The target is an HIT domain-containing protein from Actinomycetes.

Target sequence: MMGDTQFLPGYCVLLVDEPGVGSLSELPRGKRLGFLGDMDRLGEAVERACRRVESGFRRVNLEILGNTDPFLHAHVWPRYDWEPEGLVGRPVWLYPPERWSDPEFALGPRHDVLRAAVGEELDRLA

Starting minibinder sequence: RVFVLFGPFPSFLSSGEYSFFLKVLRRAAEYLREQGSPYVTANGIILVSASELARLAEEALREMEEEGEDSEEDRELRAALRRFLRRYFNQ

Here is the predicted structure of the unmutated complex.
């Protein structure tokens, strides 16, 4: 079961409208570099939004994986100083599995300001 | 074209489900732009969750059924939307 979660507020996933593409290198080089540029822009937008809206913003982690879901996508994970001591320095995927479905961190109206801020920063960087 | 989910990547059972999900994203972006949604950027990037997309797909299915269109393409799209909705609402 997967719910919509923001346990690290500002978490976004970048997709490309290329359903048959499983990895970055399957794209022609021009589209490949375009995707990396879009990932860079989204990462900067998330960083600017989170730094403005959330306390304790630390940095963005950018990841292109695909081991479980073999379709090209990129994760943009905001990281924060308030994360638990044993987790703040580790990859986000080492968080306990329960965090991903914890209703305390589910997407809700309290995230509307941050989501709007990400959109605003994407517009500024366009 | 790129899309942004505000939240996690859904688990898909097949490449067919993923292909359909991308078609839903394209239509959702068009719909949200037409409605003046705060969750679509000026250059057409949407910031929606997978659950919000599932609800948009349900609305699209209802509209297609009310219009009564019978082309083979329309029937196939409606069937695909029903499979998508079962995947994301009946779990």
């Amino acid at each position: 079961m997967m719910g919509d979660t923001q346990f690290l507020p500002g978490y976004c996933v970048l997709l490309v409208d290329e359903p048959g593409v499983g990895s970055l290198s399957e794209l022609p080089r021009g589209k490949r570099l375009g995707f990396l540029g879009d990932m860079d822009r989204l990462g900067e937008a998330v960083e600017r939004a989170c730094r403005r809206v959330e306390s304790g913003f630390r940095r963005v982690n950018l990841e292109i994986l695909g081991n479980t879901d073999p379709f090209l996508h990129a994760h943009v994970w905001p990281r924060y100083d308030w994360e638990p001591e044993g987790l703040v320095g580790r990859p986000v995927w080492l968080y306990p599995p329960e965090r991903w479905s914890d209703p305390e961190f589910a997407l809700g109206p309290r995230h509307d300001v941050l989501r709007a801020a990400v959109g605003e920063e994407l517009d500024r960087l366009a | 074209r790129v899309f942004v989910l505000f939240g996690p990547f859904p688990s898909f059972l097949s490449s067919g489900e993923y292909s359909f999900f991308l078609k839903v994203l394209r239509r959702a972006a068009e719909y949200l732009r037409e409605q003046g949604s705060p969750y679509v950027t000026a250059n057409g990037i949407i910031l929606v969750s997978a659950s919000e997309l599932a609800r948009l797909a349900e609305e699209a299915l209802r509209e297609m059924e009310e219009e009564g269109e019978d082309s083979e393409e329309d029937r196939e799209l409606r069937a695909a939307l029903r499979r998508f909705l079962r995947r994301y609402f009946n779990q």

All structures and binding outcomes described here were predicted computationally, and none was measured.

## Mutant 1: L47N

The starting design was the first baseline. Its L47, in a loop, lay against R115 and V118 on a target helix and hydrogen bonded to R115 through its backbone. The predicted binding call for L47N was a loss.

Asparagine still touched and hydrogen bonded to R115, but it no longer reached V118, and the binder's Y39 lost its hydrogen bond to target D112. Leucine probably suited this spot because it could cover both valine and the hydrocarbon stretch of arginine.

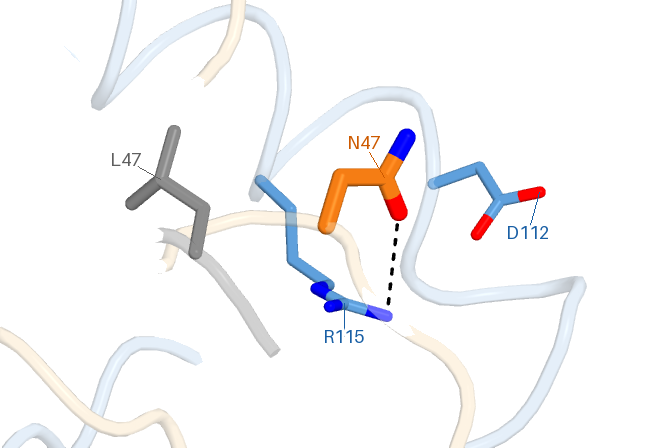
L47N near target D112 and R115, with the old binder overlaid on the new pose, the old side chain gray, the new one orange and target residues blue. In every panel, a dashed line is a polar contact in that particular model; a bond that most other predictions lack is treated as absent in the text.

## Mutant 2: P8I

Binder P8 sat in the loop after the first strand, nestled against target D4, T5 and Y11. The predicted binding outlook for P8I was negative.

Isoleucine gave up those partners for target M2. Next door, binder F9 lost touch with target V13, D69 and H73, and new contacts elsewhere did not make up the difference. A bulky, branched side chain may have been hard to fit without disturbing the loop.

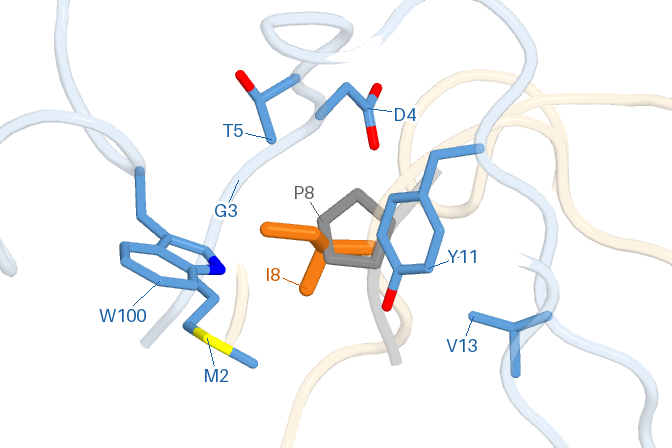
P8I with target M2, G3, D4, T5, Y11, V13 and W100.

## Mutant 3: P8A

P8A put a much smaller residue in place of the same proline beside target D4, T5 and Y11. Relative to the baseline, predicted affinity was neither raised nor lowered, and the proline stayed.

Alanine settled against target G3 and formed a backbone hydrogen bond with it, while binder F9 kept its contacts. Together with P8I, this suggested that compactness mattered more here than the proline ring itself.

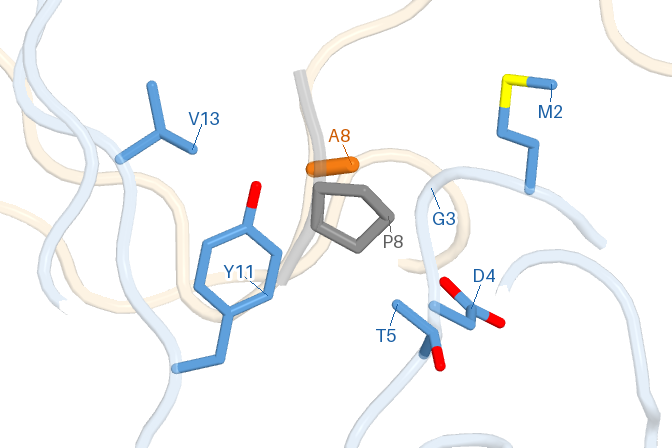
P8A with target M2, G3, D4, T5, Y11 and V13.

## Mutant 4: L5A

L5, in the binder's first strand, paired backbone to backbone with target V13 and rested its side chain on target L15. For L5A, the computed call was a loss of binding.

The backbone bond survived, but the contact with L15 vanished, and binder F9 came away from target D69 and H73. Strand pairing alone was apparently not enough: leucine likely added hydrophobic burial and helped seat the following loop.

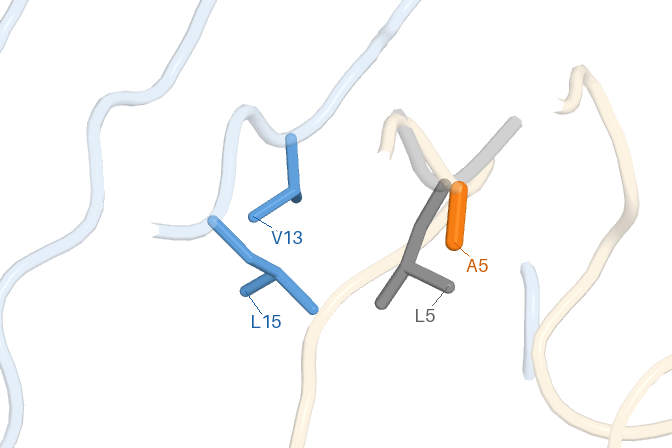
L5A with target V13 and L15.

## Mutant 5: A42L

Binder A42, a loop residue, used its backbone to hydrogen bond with D123 on a target helix. With A42L, the modelled outlook for binding was neutral, so the baseline stood.

Leucine kept that bond and added contact with D123, while binder S49 lost contact with target D4. A charged aspartate offers little hydrophobic surface, which may be why the extra bulk bought nothing.

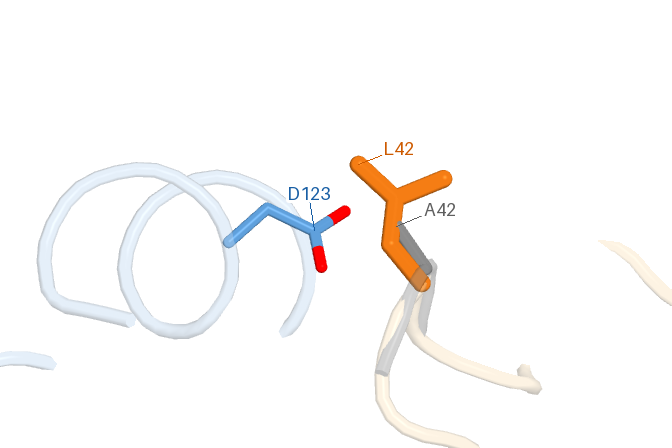
A42L beside target D123.

## Mutant 6: A42K

A42K placed a positive charge at the same position, where alanine's backbone bonded to the acidic target D123. Predicted affinity stayed about level with the baseline, and alanine was retained.

Lysine preserved the backbone bond and leaned against D123 without forming a salt bridge. Binder L47 also picked up target L122. As with leucine, the interaction that seemed to count was one that did not depend on the side chain.

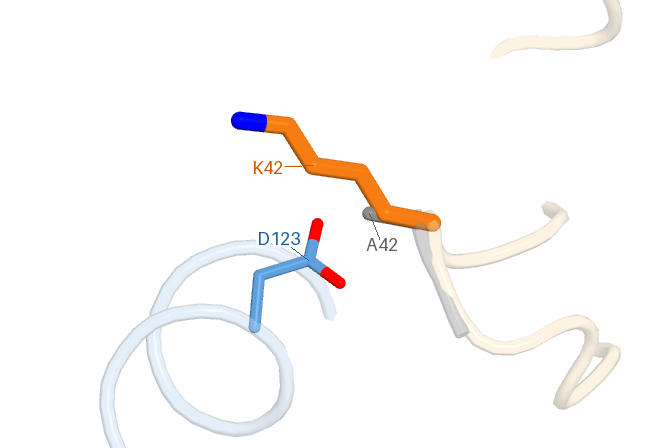
A42K beside target D123.

## Mutant 7: A50M

A50, in the binder's second helix, had no consistent contact with the target. The predicted call for A50M was a gain in binding, and this mutant became the baseline.

Methionine only grazed target G3 and D4, and binder S19 eased away from target P19. A long, flexible side chain might help settle the target's N-terminal loop, but such light contact did not fully explain the improvement.

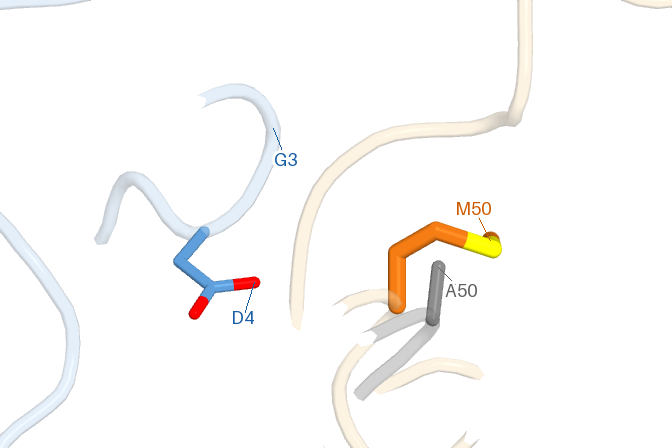
A50M with target G3 and D4.

## Mutant 8: S19D

S19, in the binder's first helix, now only brushed target P19. The predicted outlook for S19D was neutral, and it was not carried forward.

Aspartate made fuller contact with P19 and hydrogen bonded to the backbone of target G20. Farther off, binder N43 gained hydrogen bonds to target D123. Polar groups must shed water to pair up, and that cost may have offset what the new bonds offered.

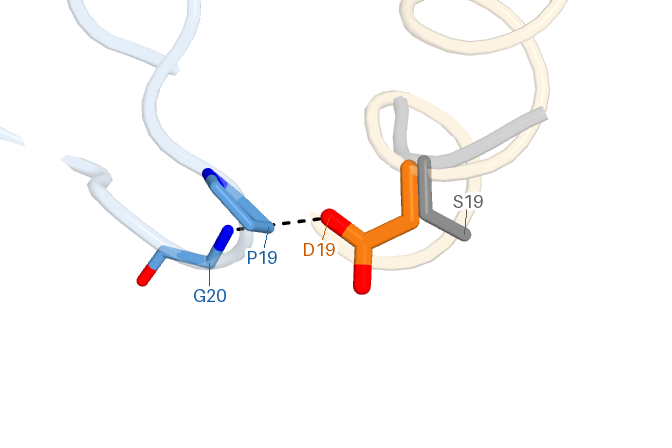
S19D with target P19 and G20.

## Mutant 9: V4K

V4, in the binder's first strand, fitted against target C12 and L42. V4K lowered predicted affinity far below the baseline.

Lysine found no lasting partner, and the binder shifted on the target. Binder R1 lost its backbone bond to target D17, and binder V2 left target L14 and D38, while new contacts appeared around target E18, G20 and P70. Most likely the nonpolar patch could not accept a long, charged side chain, so the start of the strand was displaced.

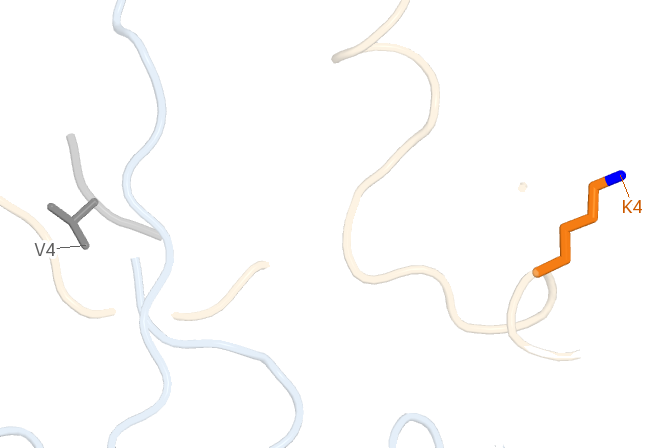
V4K, with the old binder overlaid on the new pose and no target residue near enough to draw.

## Mutant 10: A42R

A42R returned to the binder alanine whose backbone bonded to target D123. The computed binding call was no change, so the baseline was kept.

Arginine retained that bond, lay against D123, and added a salt bridge and a hydrogen bond to the aspartate's backbone. Even so, it fared like alanine, leucine and lysine. The site was probably exposed enough for water to compete with any side-chain pairing.

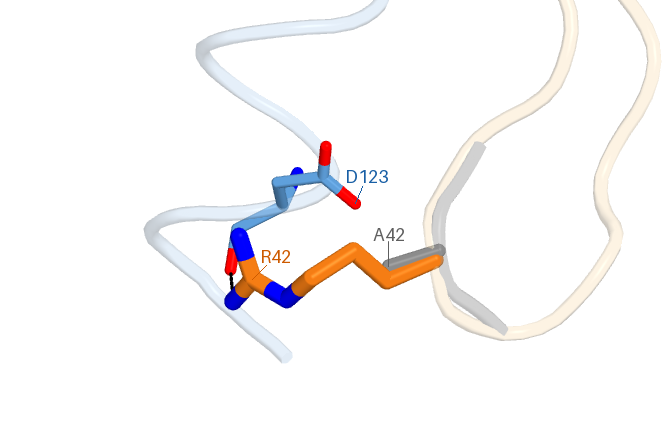
A42R beside target D123.

## Mutant 11: R1K

R1, at the binder's N-terminus just ahead of the first strand, shared a backbone hydrogen bond with target D17. The modelled binding outlook for R1K was negative.

Lysine kept both the bond and the positive charge, so the contacts did not explain the drop. Arginine's broader guanidinium group may be a better neighbor for the aspartate, but that is a guess.

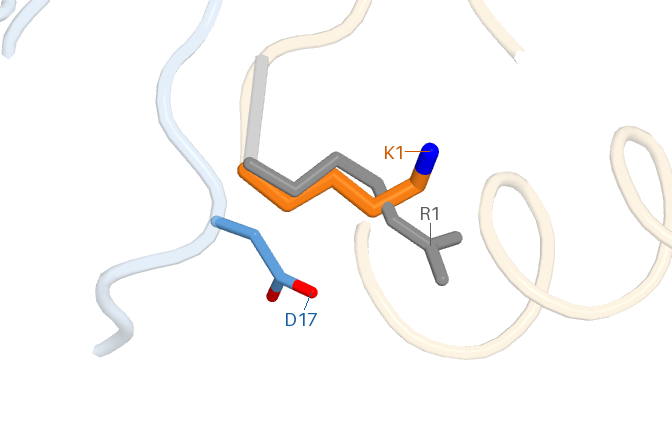
R1K beside target D17.

## Mutant 12: F9N

F9, in the loop following the binder's strand, touched target V13, L15, D69, F71 and H73. Compared with the baseline, F9N raised predicted affinity, and it was carried forward alongside A50M.

Asparagine stayed against V13 and F71, let go of L15 and H73, and hydrogen bonded to D69. Binder P10 also gained contact with F71. The site was partly polar, and an amide could satisfy the aspartate in a way a phenyl ring could not. The smaller residue may also have let the loop sit closer to F71.

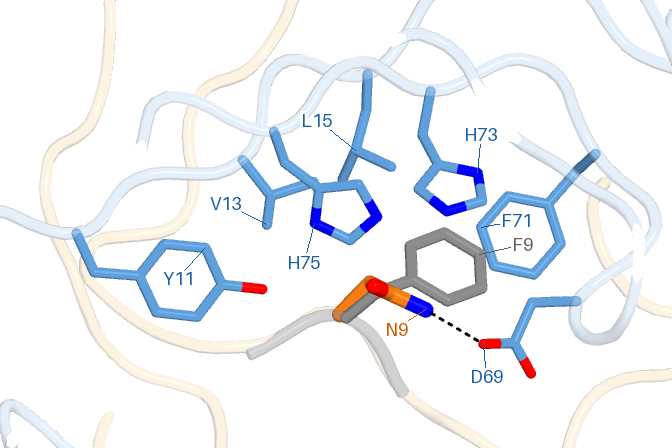
F9N with target Y11, V13, L15, D69, F71, H73 and H75.

## Mutant 13: F12G

Binder F12, in the same loop, had touched target F71 in the starting design but had no persistent target contact in this baseline. The predicted call for F12G was a large loss of binding.

The glycine backbone and binder S11 both hydrogen bonded to target D69, yet binder P10 and L13 came off target F71, and binder R1 lost side-chain contact with target D17. Phenylalanine may have been holding the loop in shape, whereas glycine would leave it far more flexible.

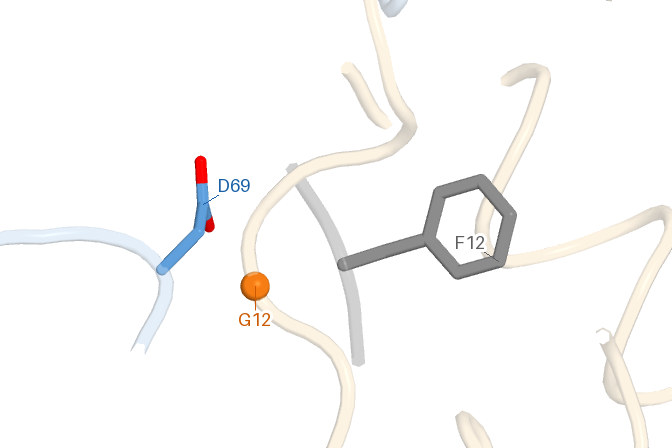
F12G beside target D69.

## Mutant 14: L13E

The binder's L13, also in that loop, rested on the ring of target F71. For L13E, the outlook for binding was predicted to be negative.

Glutamate made no stable target contact. Binder P10 lost F71 and binder S15 lost target P70, although binder F12 moved onto F71 and binder S11 bonded to target D69. A carboxylate is a poor cover for an aromatic ring, and the nearby acidic D69 may have made it less welcome still.

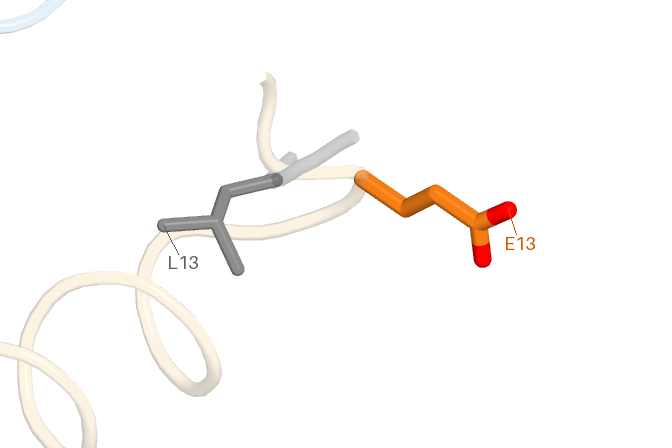
L13E, with the old binder overlaid on the new pose and no target residue within drawing range.

## Mutant 15: E52M

E52, in the binder's second helix, formed a salt bridge with target R115. With E52M, computed affinity fell far below the baseline.

Methionine did not engage the target, and binder P8 slid from target G3 and T5 toward V13. Unlike the salt bridge added at position 42, this one seemed to matter. Binder F6, Y39 and L47 also surrounded R115 in the baseline, so the glutamate probably balanced a partly buried charge.

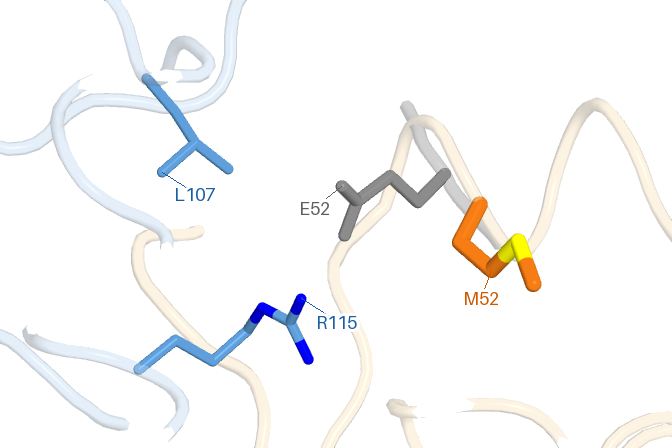
E52M with target L107 and R115.

## Mutant 16: S15A

Binder S15, in the first helix, sat against target P70. The predicted binding call for S15A was no change, and serine stayed.

Alanine kept the contact with P70, though binder L13 lost its contact with target F71. The hydroxyl appeared dispensable, with either small residue able to sit beside the proline.

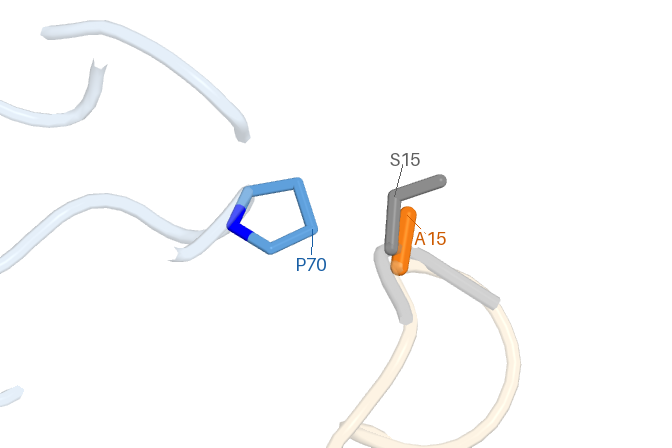
S15A beside target P70.

## The final design

The best design overall carried A50M and F9N. It was predicted to bind far better than the starting design, and its interface was modelled with confidence.

Final sequence: RVFVLFGPNPSFLSSGEYSFFLKVLRRAAEYLREQGSPYVTANGIILVSMSELARLAEEALREMEEEGEDSEEDRELRAALRRFLRRYFNQ

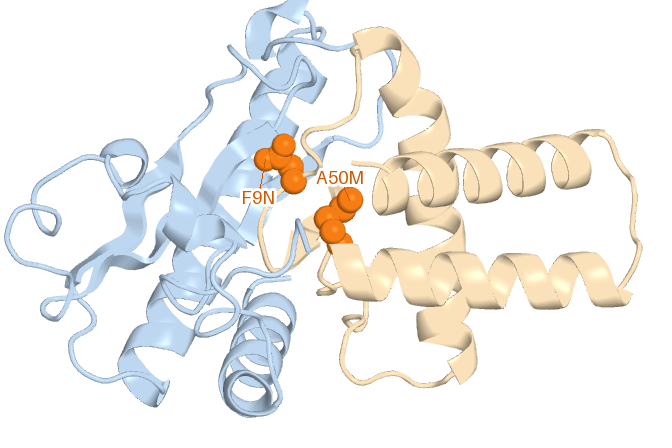
The whole final complex, with the target pale blue, the binder pale orange and the side chains that differ from the start as orange spheres.

## What this target wants from a binder

The predictions favor a binder strand that pairs with the target backbone at Y11, V13, L15 and D17. It needs nonpolar side chains, with binder V4 against target C12 and L42 and binder L5 against target L15. Arginine is preferred over lysine at binder position 1.

In the following loop, they favor a compact residue at 8, asparagine at 9 to bond with target D69, phenylalanine at 12 as a likely structural support, and leucine at 13 to cover target F71. Around target R115, the preferred binder residues are a hydrophobic L47 and an acidic E52. Methionine is favored over alanine at binder position 50, near the target's N-terminus.

Binder positions 15, 19 and 42 tolerated the substitutions tried, with no predicted benefit from extra contacts. The changes to avoid are a charge at 4 or 13, a shortened side chain at 5, branched bulk at 8, glycine at 12, a small polar residue at 47, and removal of the acid at 52.